The target is a DUF1653 domain-containing protein from Saccharospirillum: MGVSVAVVKPGIYQHFKGPTYRVIGLSRHSETEAPLVVYQCLYGDFDLWVRPLESFESQAEWEGEIVERFKWIQPLSEADWLALGKALASDSFSDSSNSEV

The starting antibody Fv has a heavy chain (HC) and a light chain (LC), each numbered sequentially, and residues named without HC or LC belong to the target: VH: DVQLQESGPSLVKPSQTLSLTCSVTGDSITSDFWSWIRKFPGNRLEYMGYVLPRGKAVYNPSLKSRISITRDTSKNQYYLDLNSVTTEDTATYYCANYALPYWGQGTLVTVSA VL: DIVLTQSPATLSVTPGNSVSLSCRASQSVSILLHWYQQKSHESPRLLIKAGNELHSGIPSRFSGSGSGTDFTLSINSVETEDFGMYFCQQDTILGITFGGGTKLEIK

In silico complex, binder last:
Amino acid sequence: MGVSVAVVKPGIYQHFKGPTYRVIGLSRHSETEAPLVVYQCLYGDFDLWVRPLESFESQAEWEGEIVERFKWIQPLSEADWLALGKALASDSFSDSSNSEV
Amino acid sequence: DVQLQESGPSLVKPSQTLSLTCSVTGDSITSDFWSWIRKFPGNRLEYMGYVLPRGKAVYNPSLKSRISITRDTSKNQYYLDLNSVTTEDTATYYCANYALPYWGQGTLVTVSA
Amino acid sequence: DIVLTQSPATLSVTPGNSVSLSCRASQSVSILLHWYQQKSHESPRLLIKAGNELHSGIPSRFSGSGSGTDFTLSINSVETEDFGMYFCQQDTILGITFGGGTKLEIK
Repeated sequence: MGVSVAVVKPGIYQHFKGPTYRVIGLSRHSETEAPLVVYQCLYGDFDLWVRPLESFESQAEWEGEIVERFKWIQPLSEADWLALGKALASDSFSDSSNSEV
Repeated sequence: DVQLQESGPSLVKPSQTLSLTCSVTGDSITSDFWSWIRKFPGNRLEYMGYVLPRGKAVYNPSLKSRISITRDTSKNQYYLDLNSVTTEDTATYYCANYALPYWGQGTLVTVSA
Repeated sequence: DIVLTQSPATLSVTPGNSVSLSCRASQSVSILLHWYQQKSHESPRLLIKAGNELHSGIPSRFSGSGSGTDFTLSINSVETEDFGMYFCQQDTILGITFGGGTKLEIK
């Protein structure tokens, strides 16, 4: 094992264009072991997505500046974790063009 | 700099479809979420809906039977169609990105016989 | 639908004083509550995202607090440019709604 396994703080993150996400944590792809960030879109269908850790931690150029692609902005209370998790319980996977940024 | 400009008719008759265009410059229509919002006389705001980067639209439930938000990526434009309008649809209509730091100037649409 | 109730409807203040504007949701919106300012003849502008995150370029005299159902926008030492309408807005799976607004006017 390397010195650090990256730690992704749970909570609310904001993409540099504004949309927000509930980040649950870091997972591993069962076949490749690639690290994947698990998060819920806080828009649209409020569904769950995964993104490679390197992509999640990457930077972006926005309005002439280099910014974080996803910035941690606040933790969630236990009540908020429960409330947002309930949106997932009413979900089924959609075959739609629903998108994640 | 991202800029948004509404265009379309300023007067629409009841029962017709209100159709507006938002022209976007400074960003690609496929790299953000794009919204329609309206302001009624008396300063009440209503978020009508938005279109996601991959083209799915999300609508205010009170409007979903009458509203369509679409886009044309080759023209870098997105559109509002609101069917079966009544005088209660008289409002200033704004296009905006989803997170709302970028707004158009707004266009007043009057629904009148 | 989630109803957002803003109070007071009108708030008169002398420049230099501080104010707090309230937004109460009919059911929990978690942290998904945002604040906007709209001055006469202008488009709304975003002030606060996600309950407490100050948007880039907004003066630090603005701050937000709250989660769940009760949210507050605070303006420390109101300046003459701050007069206008203030709206809260929420975005949950139950839909997107605005509050009715608070008018901030000179006393």

All structures and effects on binding here come from prediction, so they are informed guesses rather than measurements.

What happens if HC Tyr98 changes to Phe and LC Ile31 to Arg? The variant ranks lower than the start and has no reliable pose. HC Tyr98, in CDR-H3, originally rests on Pro19, while LC Ile31, in CDR-L1, sits against Ile12 and Leu76. A long, charged arginine plausibly suits that hydrophobic patch poorly, though the lost tyrosine hydroxyl could also matter.

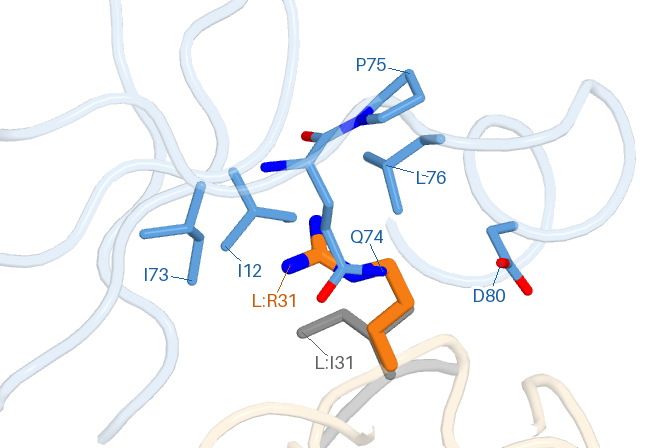
LC Ile31 to Arg, overlaid on the earlier pose near Ile12, Leu76 and Asp80, with the old side chain gray, the new one orange and target residues blue. Only one of the repeated predictions is pictured each time, with dashes for its possible hydrogen bonds; a bond that most other predictions lack is treated as absent in the text.

How about HC Pro53 to His with LC Glu53 to Gln? This pair ranks higher and becomes the running best. In CDR-H2, the proline only grazes Ser99, and the histidine finds no lasting partner. In CDR-L2, the neutral glutamine gives up a salt bridge to Lys71 but stays against Ile73. HC Tyr98 also gains contact with Tyr43. The salt bridge seems dispensable, but neither change can be credited alone.

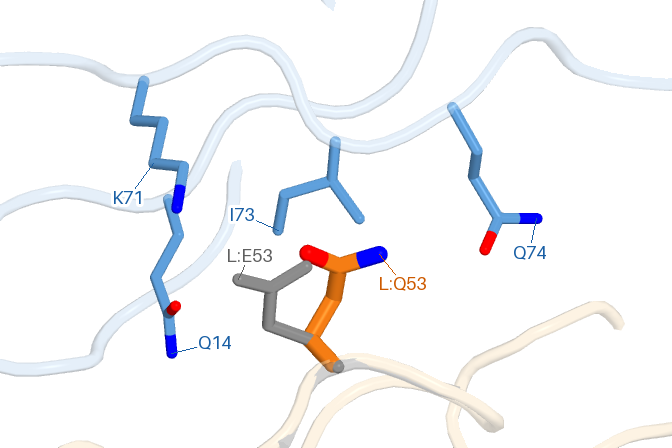
LC Glu53 to Gln beside Lys71, Ile73 and Gln74.

What comes of HC Tyr50 to Asn plus LC Ser30 to Asp? They are predicted to be very harmful, and the pose becomes uncertain. HC Tyr50 had hydrogen-bonded to the Gly44 backbone, which the shorter asparagine may not reach. LC Ser30 lay at the edge of a helix bearing Asp80 and Leu84, where another negative charge could be repelled.

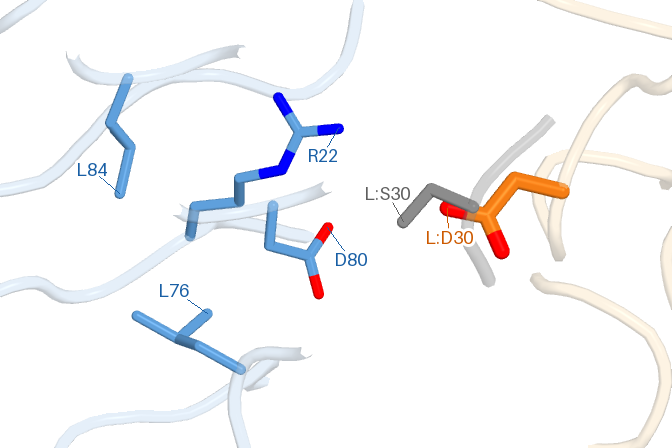
LC Ser30 to Asp near Asp80 and Leu84.

And LC Ile31 to Leu by itself? It ranks lower, with no dependable pose. The two side chains match in size and hydrophobicity, but isoleucine branches closer to the backbone. The fit against Ile12 and Leu76 therefore appears to depend on shape.

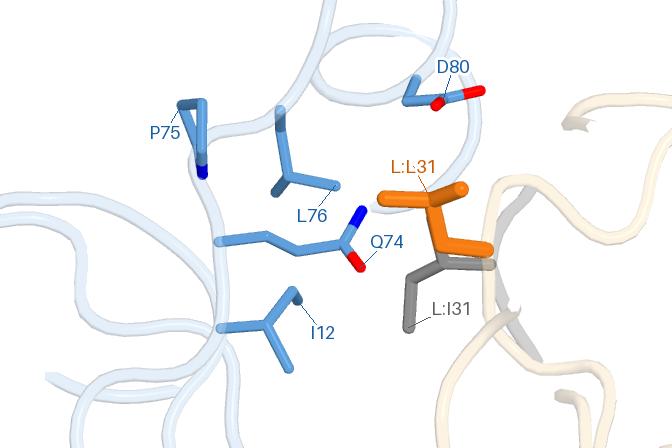
LC Ile31 to Leu, overlaid on the earlier pose near Ile12 and Leu76.

What does HC Tyr102 to Leu do in CDR-H3? The change is predicted to be harmful. The hydrogen bond to Glu63 disappears, and leucine makes no stable contact. Although HC Ala99 now touches Lys17, that lysine loses its salt bridge with HC Asp27 and its hydrogen bond with HC Ser31, and HC Tyr98 leaves Tyr43. The tyrosine may help hold this whole region in place.

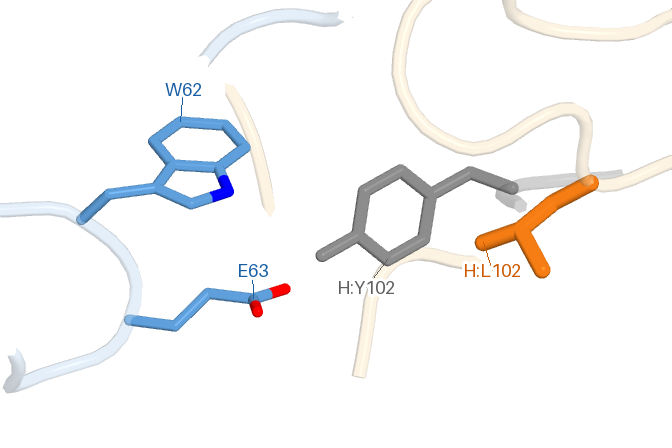
HC Tyr102 to Leu beside Trp62 and Glu63.

How does LC Asn52 to Ser fare? It ranks about level, so the running best stays. The asparagine only brushes Gln74, and the smaller serine has no regular partner. Elsewhere, HC Lys56 gains a salt bridge to Asp95 while HC Tyr98 loses Tyr43. In this design, the position seems to contribute little.

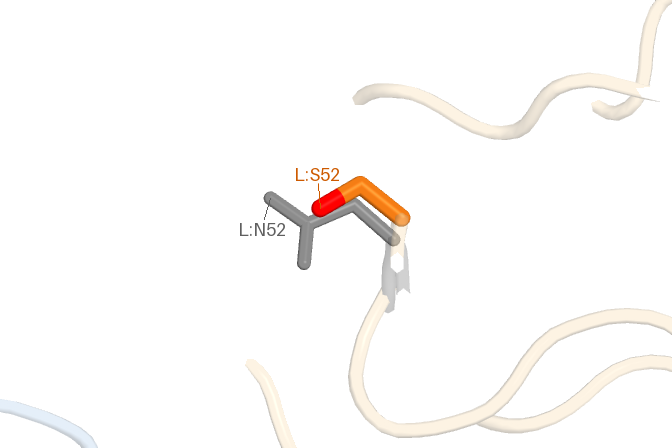
LC Asn52 to Ser, with the old binder overlaid on the new pose and no target residue close enough to draw.

What if HC Phe33 changes to Tyr and LC Ile93 to Leu? The variant ranks far lower, and its placement is unresolved. HC Phe33, in CDR-H1, had lain against Pro19 and Tyr43, and LC Ile93, in CDR-L3, against Phe46. An added hydroxyl might crowd the first site, or different branching might disturb the second; the pair cannot tell us which.

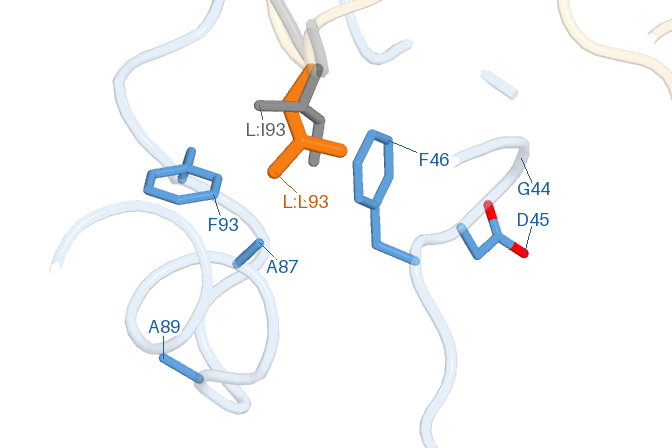
LC Ile93 to Leu near Gly44, Asp45 and Phe46.

What about LC Thr92 to Asn with LC Ile93 to Ala? These are predicted to be harmless, but are not kept. The threonine's faint contact with Phe46 goes, and the alanine meets Leu42 instead of Phe46 as the pose shifts. LC Ser30 gains a hydrogen bond to Gln74, while HC Tyr98 loses Tyr43. The binder apparently accommodates a smaller residue here by resettling.

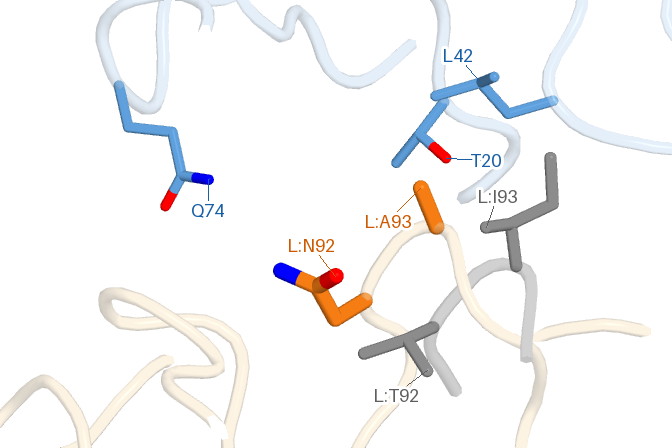
LC Ile93 to Ala and LC Thr92 to Asn near Thr20, Leu42 and Gln74, with the old binder overlaid on the new pose.

Where does HC Tyr102 to Phe land? It ranks much the same as the running best, which keeps its tyrosine. Phenylalanine cannot hydrogen-bond to Glu63, but its ring lies against Trp62. Together with the leucine result, this suggests that an aromatic ring matters more than the hydroxyl.

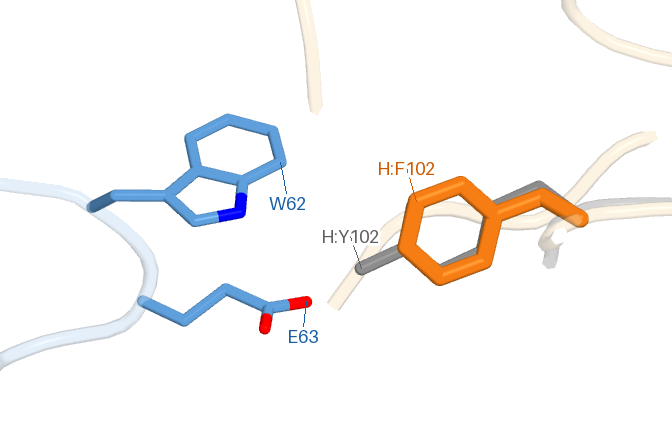
HC Tyr102 to Phe beside Trp62 and Glu63.

What follows from HC Ser31 to Ala, HC Arg54 to Asp and LC Ile31 to Thr? The ranking falls sharply, and no convincing pose emerges. HC Ser31 had made a backbone hydrogen bond to Lys17, while HC Arg54 had no consistent contact. Threonine keeps isoleucine's branching but offers Ile12 and Leu76 a smaller, more polar surface. That is a plausible cost, though the other changes may share the blame.

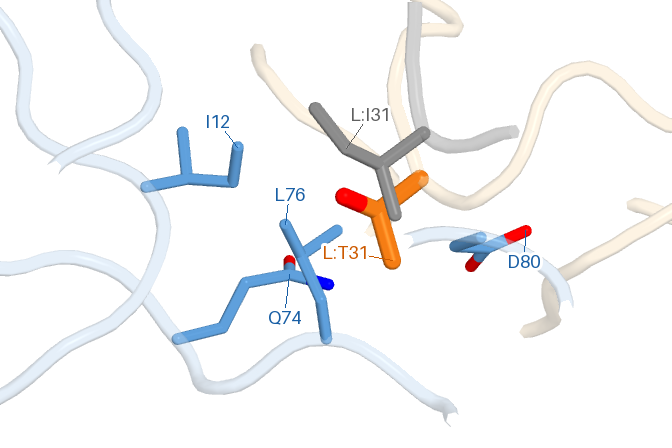
LC Ile31 to Thr, overlaid on the earlier pose near Ile12 and Leu76.

Does LC Leu94 to Phe make a difference? It is predicted to be neutral and is left behind. Neither side chain engages the target consistently, so the larger ring probably has nothing to grip from this part of CDR-L3.

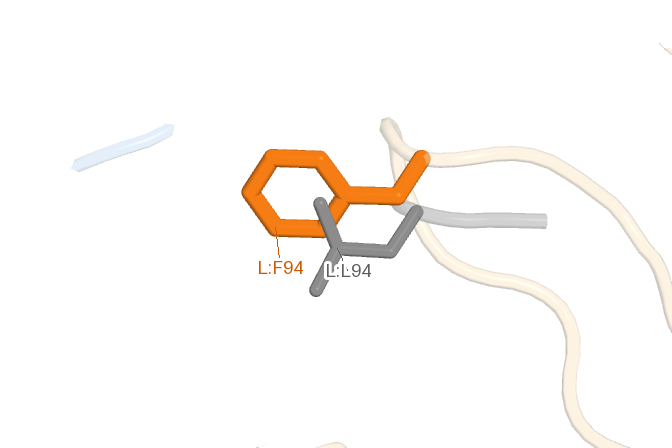
LC Leu94 to Phe, with no target residue close enough to draw.

And HC Phe33 to Leu? This change is predicted to be helpful and joins the running best. Leucine keeps the contact with Tyr43 and releases Pro19, while HC Val2, in the framework, gains contact with Trp62. A smaller hydrophobic residue may let the heavy chain settle more comfortably, which would also fit the poor showing of the variant with tyrosine here.

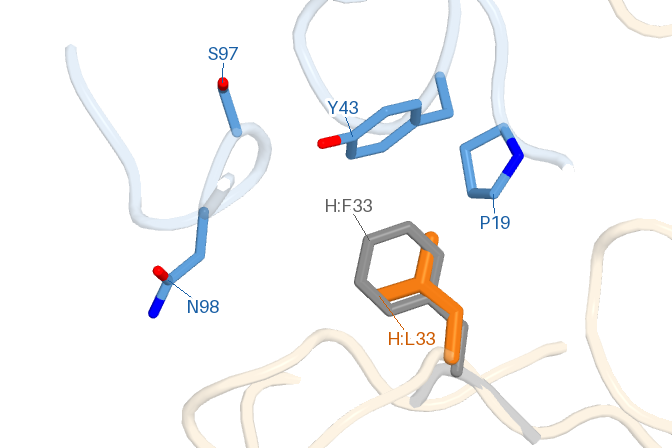
HC Phe33 to Leu near Pro19 and Tyr43.

What does HC Tyr50 to Asn do alone? It ranks lower. The hydrogen bond to the Gly44 backbone is lost and the pose moves. HC Leu52 picks up Asp45, and HC Tyr98 and HC Ala99 pick up Pro19, but HC Val2 and HC Asp27 leave Trp62, and the salt bridge to Lys17 breaks. The tyrosine's reach appears to anchor the binder's orientation.

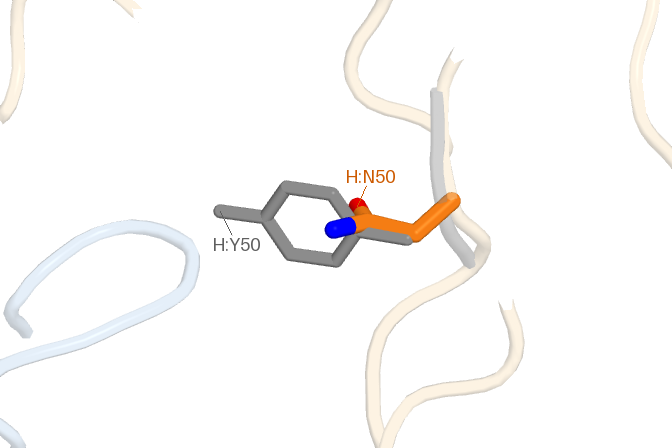
HC Tyr50 to Asn, with the old binder overlaid on the new pose and no target residue close enough to draw.

How do HC Lys56 to Arg and LC Ile31 to Leu fare together? They are predicted to be harmful. Arginine preserves the salt bridge from CDR-H2 to Asp45, whereas leucine abandons Ile12 and Leu76 for Gln74. Leucine is the likelier cause, since it has already lowered the ranking alone.

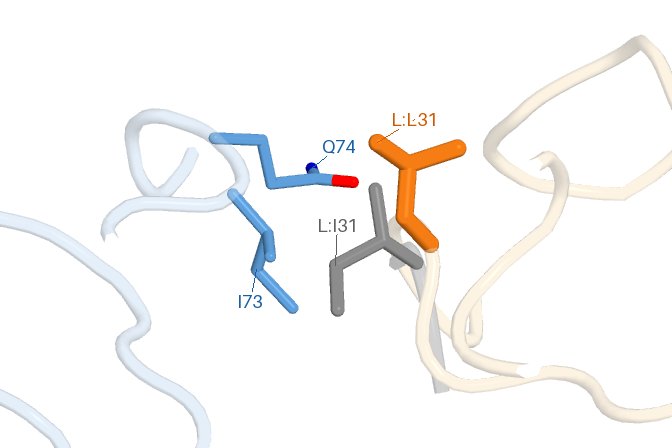
LC Ile31 to Leu near Ile73 and Gln74, with the old binder overlaid on the new pose.

What about HC Ser31 to Tyr? The variant ranks below the running best. The backbone hydrogen bond to Lys17 gives way to contact with Glu100, near the target's C-terminus. LC Leu32 gains Leu84, but HC Val2 loses Trp62. The bulky ring probably keeps CDR-H1 from sitting as closely against the Lys17 loop.

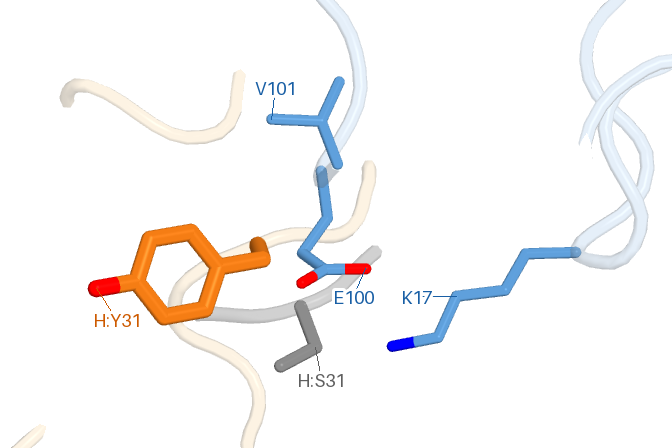
HC Ser31 to Tyr near Lys17, Glu100 and Val101.

What happens with HC Leu52 to Met, HC Lys56 to Arg and LC Gln53 to Thr? The variant ranks higher, and all three changes enter the running best. The flexible methionine keeps Gly44 and trades Tyr43 and Asp95 for Ser96, while arginine maintains the Asp45 salt bridge. Threonine stays against Ile73 but hydrogen-bonds to Gln74, where the glutamine had bonded to the Ile73 backbone. LC Asn52 and LC Ala50 also gain hydrogen bonds to Gln74, the latter through backbone, and LC Leu32 reaches Leu84. A shorter side chain may let CDR-L2 draw closer to this strand, although no change is isolated.

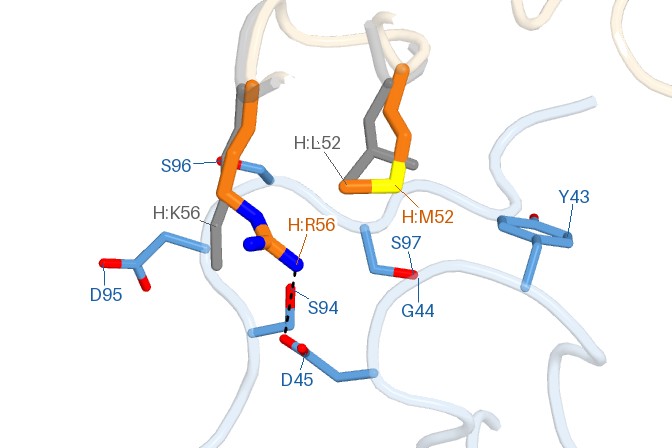
HC Leu52 to Met and HC Lys56 to Arg near Gly44, Asp45 and Ser96.

What is the effect of HC Tyr102 to Phe, LC Leu32 to Ala and LC Asn52 to Met? The set is predicted to be strongly harmful, leaving no trustworthy pose. Phenylalanine cannot bond to Glu63, but was tolerated earlier, so suspicion falls on the light chain. Alanine is probably too small to fill the space among Leu42, Phe46 and Leu84, and methionine cannot reproduce asparagine's hydrogen bond to Gln74.

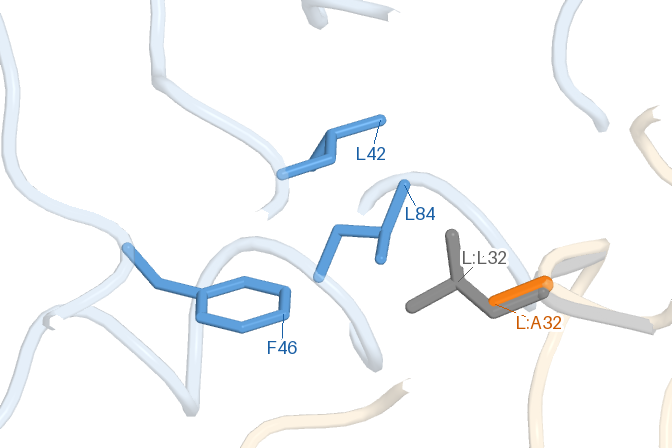
LC Leu32 to Ala, overlaid on the earlier pose among Leu42, Phe46 and Leu84.

And HC Asp27 to Thr, HC Leu100 to Tyr and LC Ser30 to Leu? This variant ranks far lower. Threonine loses both the Lys17 salt bridge and Trp62, and tyrosine keeps Lys17 but loses Gly18. LC Ser30 had hydrogen-bonded to Asp80 and touched Leu84; its replacement merely presses a hydrophobic group against the acid. LC Ile31 slips from Leu76 toward Gln74, LC Leu32 leaves Leu84, and HC Val2 leaves Trp62. The damage spans both chains and cannot be assigned to one change.

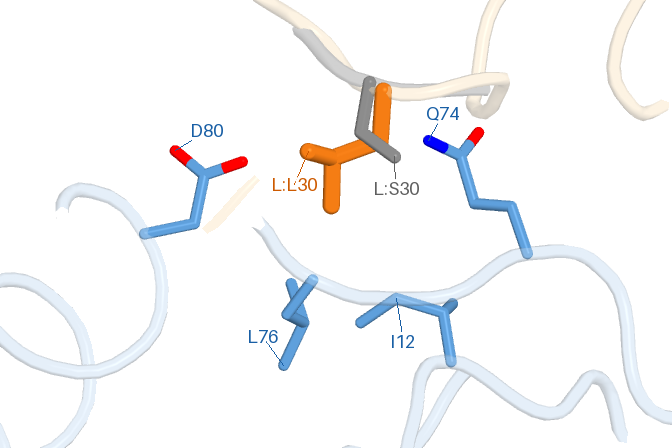
LC Ser30 to Leu near Gln74, Leu76 and Asp80, with the old binder overlaid on the new pose.

The best design overall carries HC Phe33 to Leu, HC Leu52 to Met, HC Pro53 to His, HC Lys56 to Arg and LC Glu53 to Thr. It ranks far above the start, with moderate confidence in its predicted interface: VH: DVQLQESGPSLVKPSQTLSLTCSVTGDSITSDLWSWIRKFPGNRLEYMGYVMHRGRAVYNPSLKSRISITRDTSKNQYYLDLNSVTTEDTATYYCANYALPYWGQGTLVTVSA VL: DIVLTQSPATLSVTPGNSVSLSCRASQSVSILLHWYQQKSHESPRLLIKAGNTLHSGIPSRFSGSGSGTDFTLSINSVETEDFGMYFCQQDTILGITFGGGTKLEIK

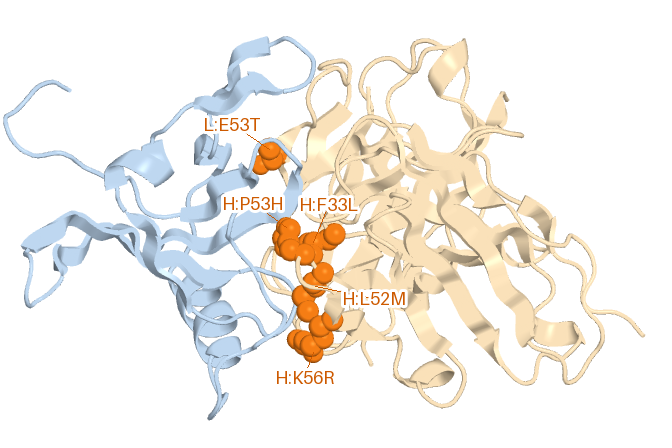
The final complex, with the target pale blue, the binder pale orange and side chains that differ from the start as orange spheres.

The predictions favor closely fitted hydrophobic residues: LC Ile31 against Ile12 and Leu76, LC Leu32 among Leu42, Phe46 and Leu84, and leucine rather than phenylalanine at HC position 33 against Tyr43. They also favor HC Tyr50 reaching the Gly44 backbone, an aromatic ring at HC position 102 near Trp62 and Glu63, and a small HC Ser31 beside Lys17.

With less direct evidence, they favor an acid at HC position 27 for Lys17, a positive charge at HC position 56 for Asp45, and small, neutral hydrogen-bonding residues at LC positions 52 and 53 for Gln74 and LC position 30 for Asp80. They argue against replacing LC Ile31 even with leucine, shortening HC Tyr50 or adding bulk at HC position 31, and, more tentatively, against placing an acidic or hydrophobic side chain next to Asp80.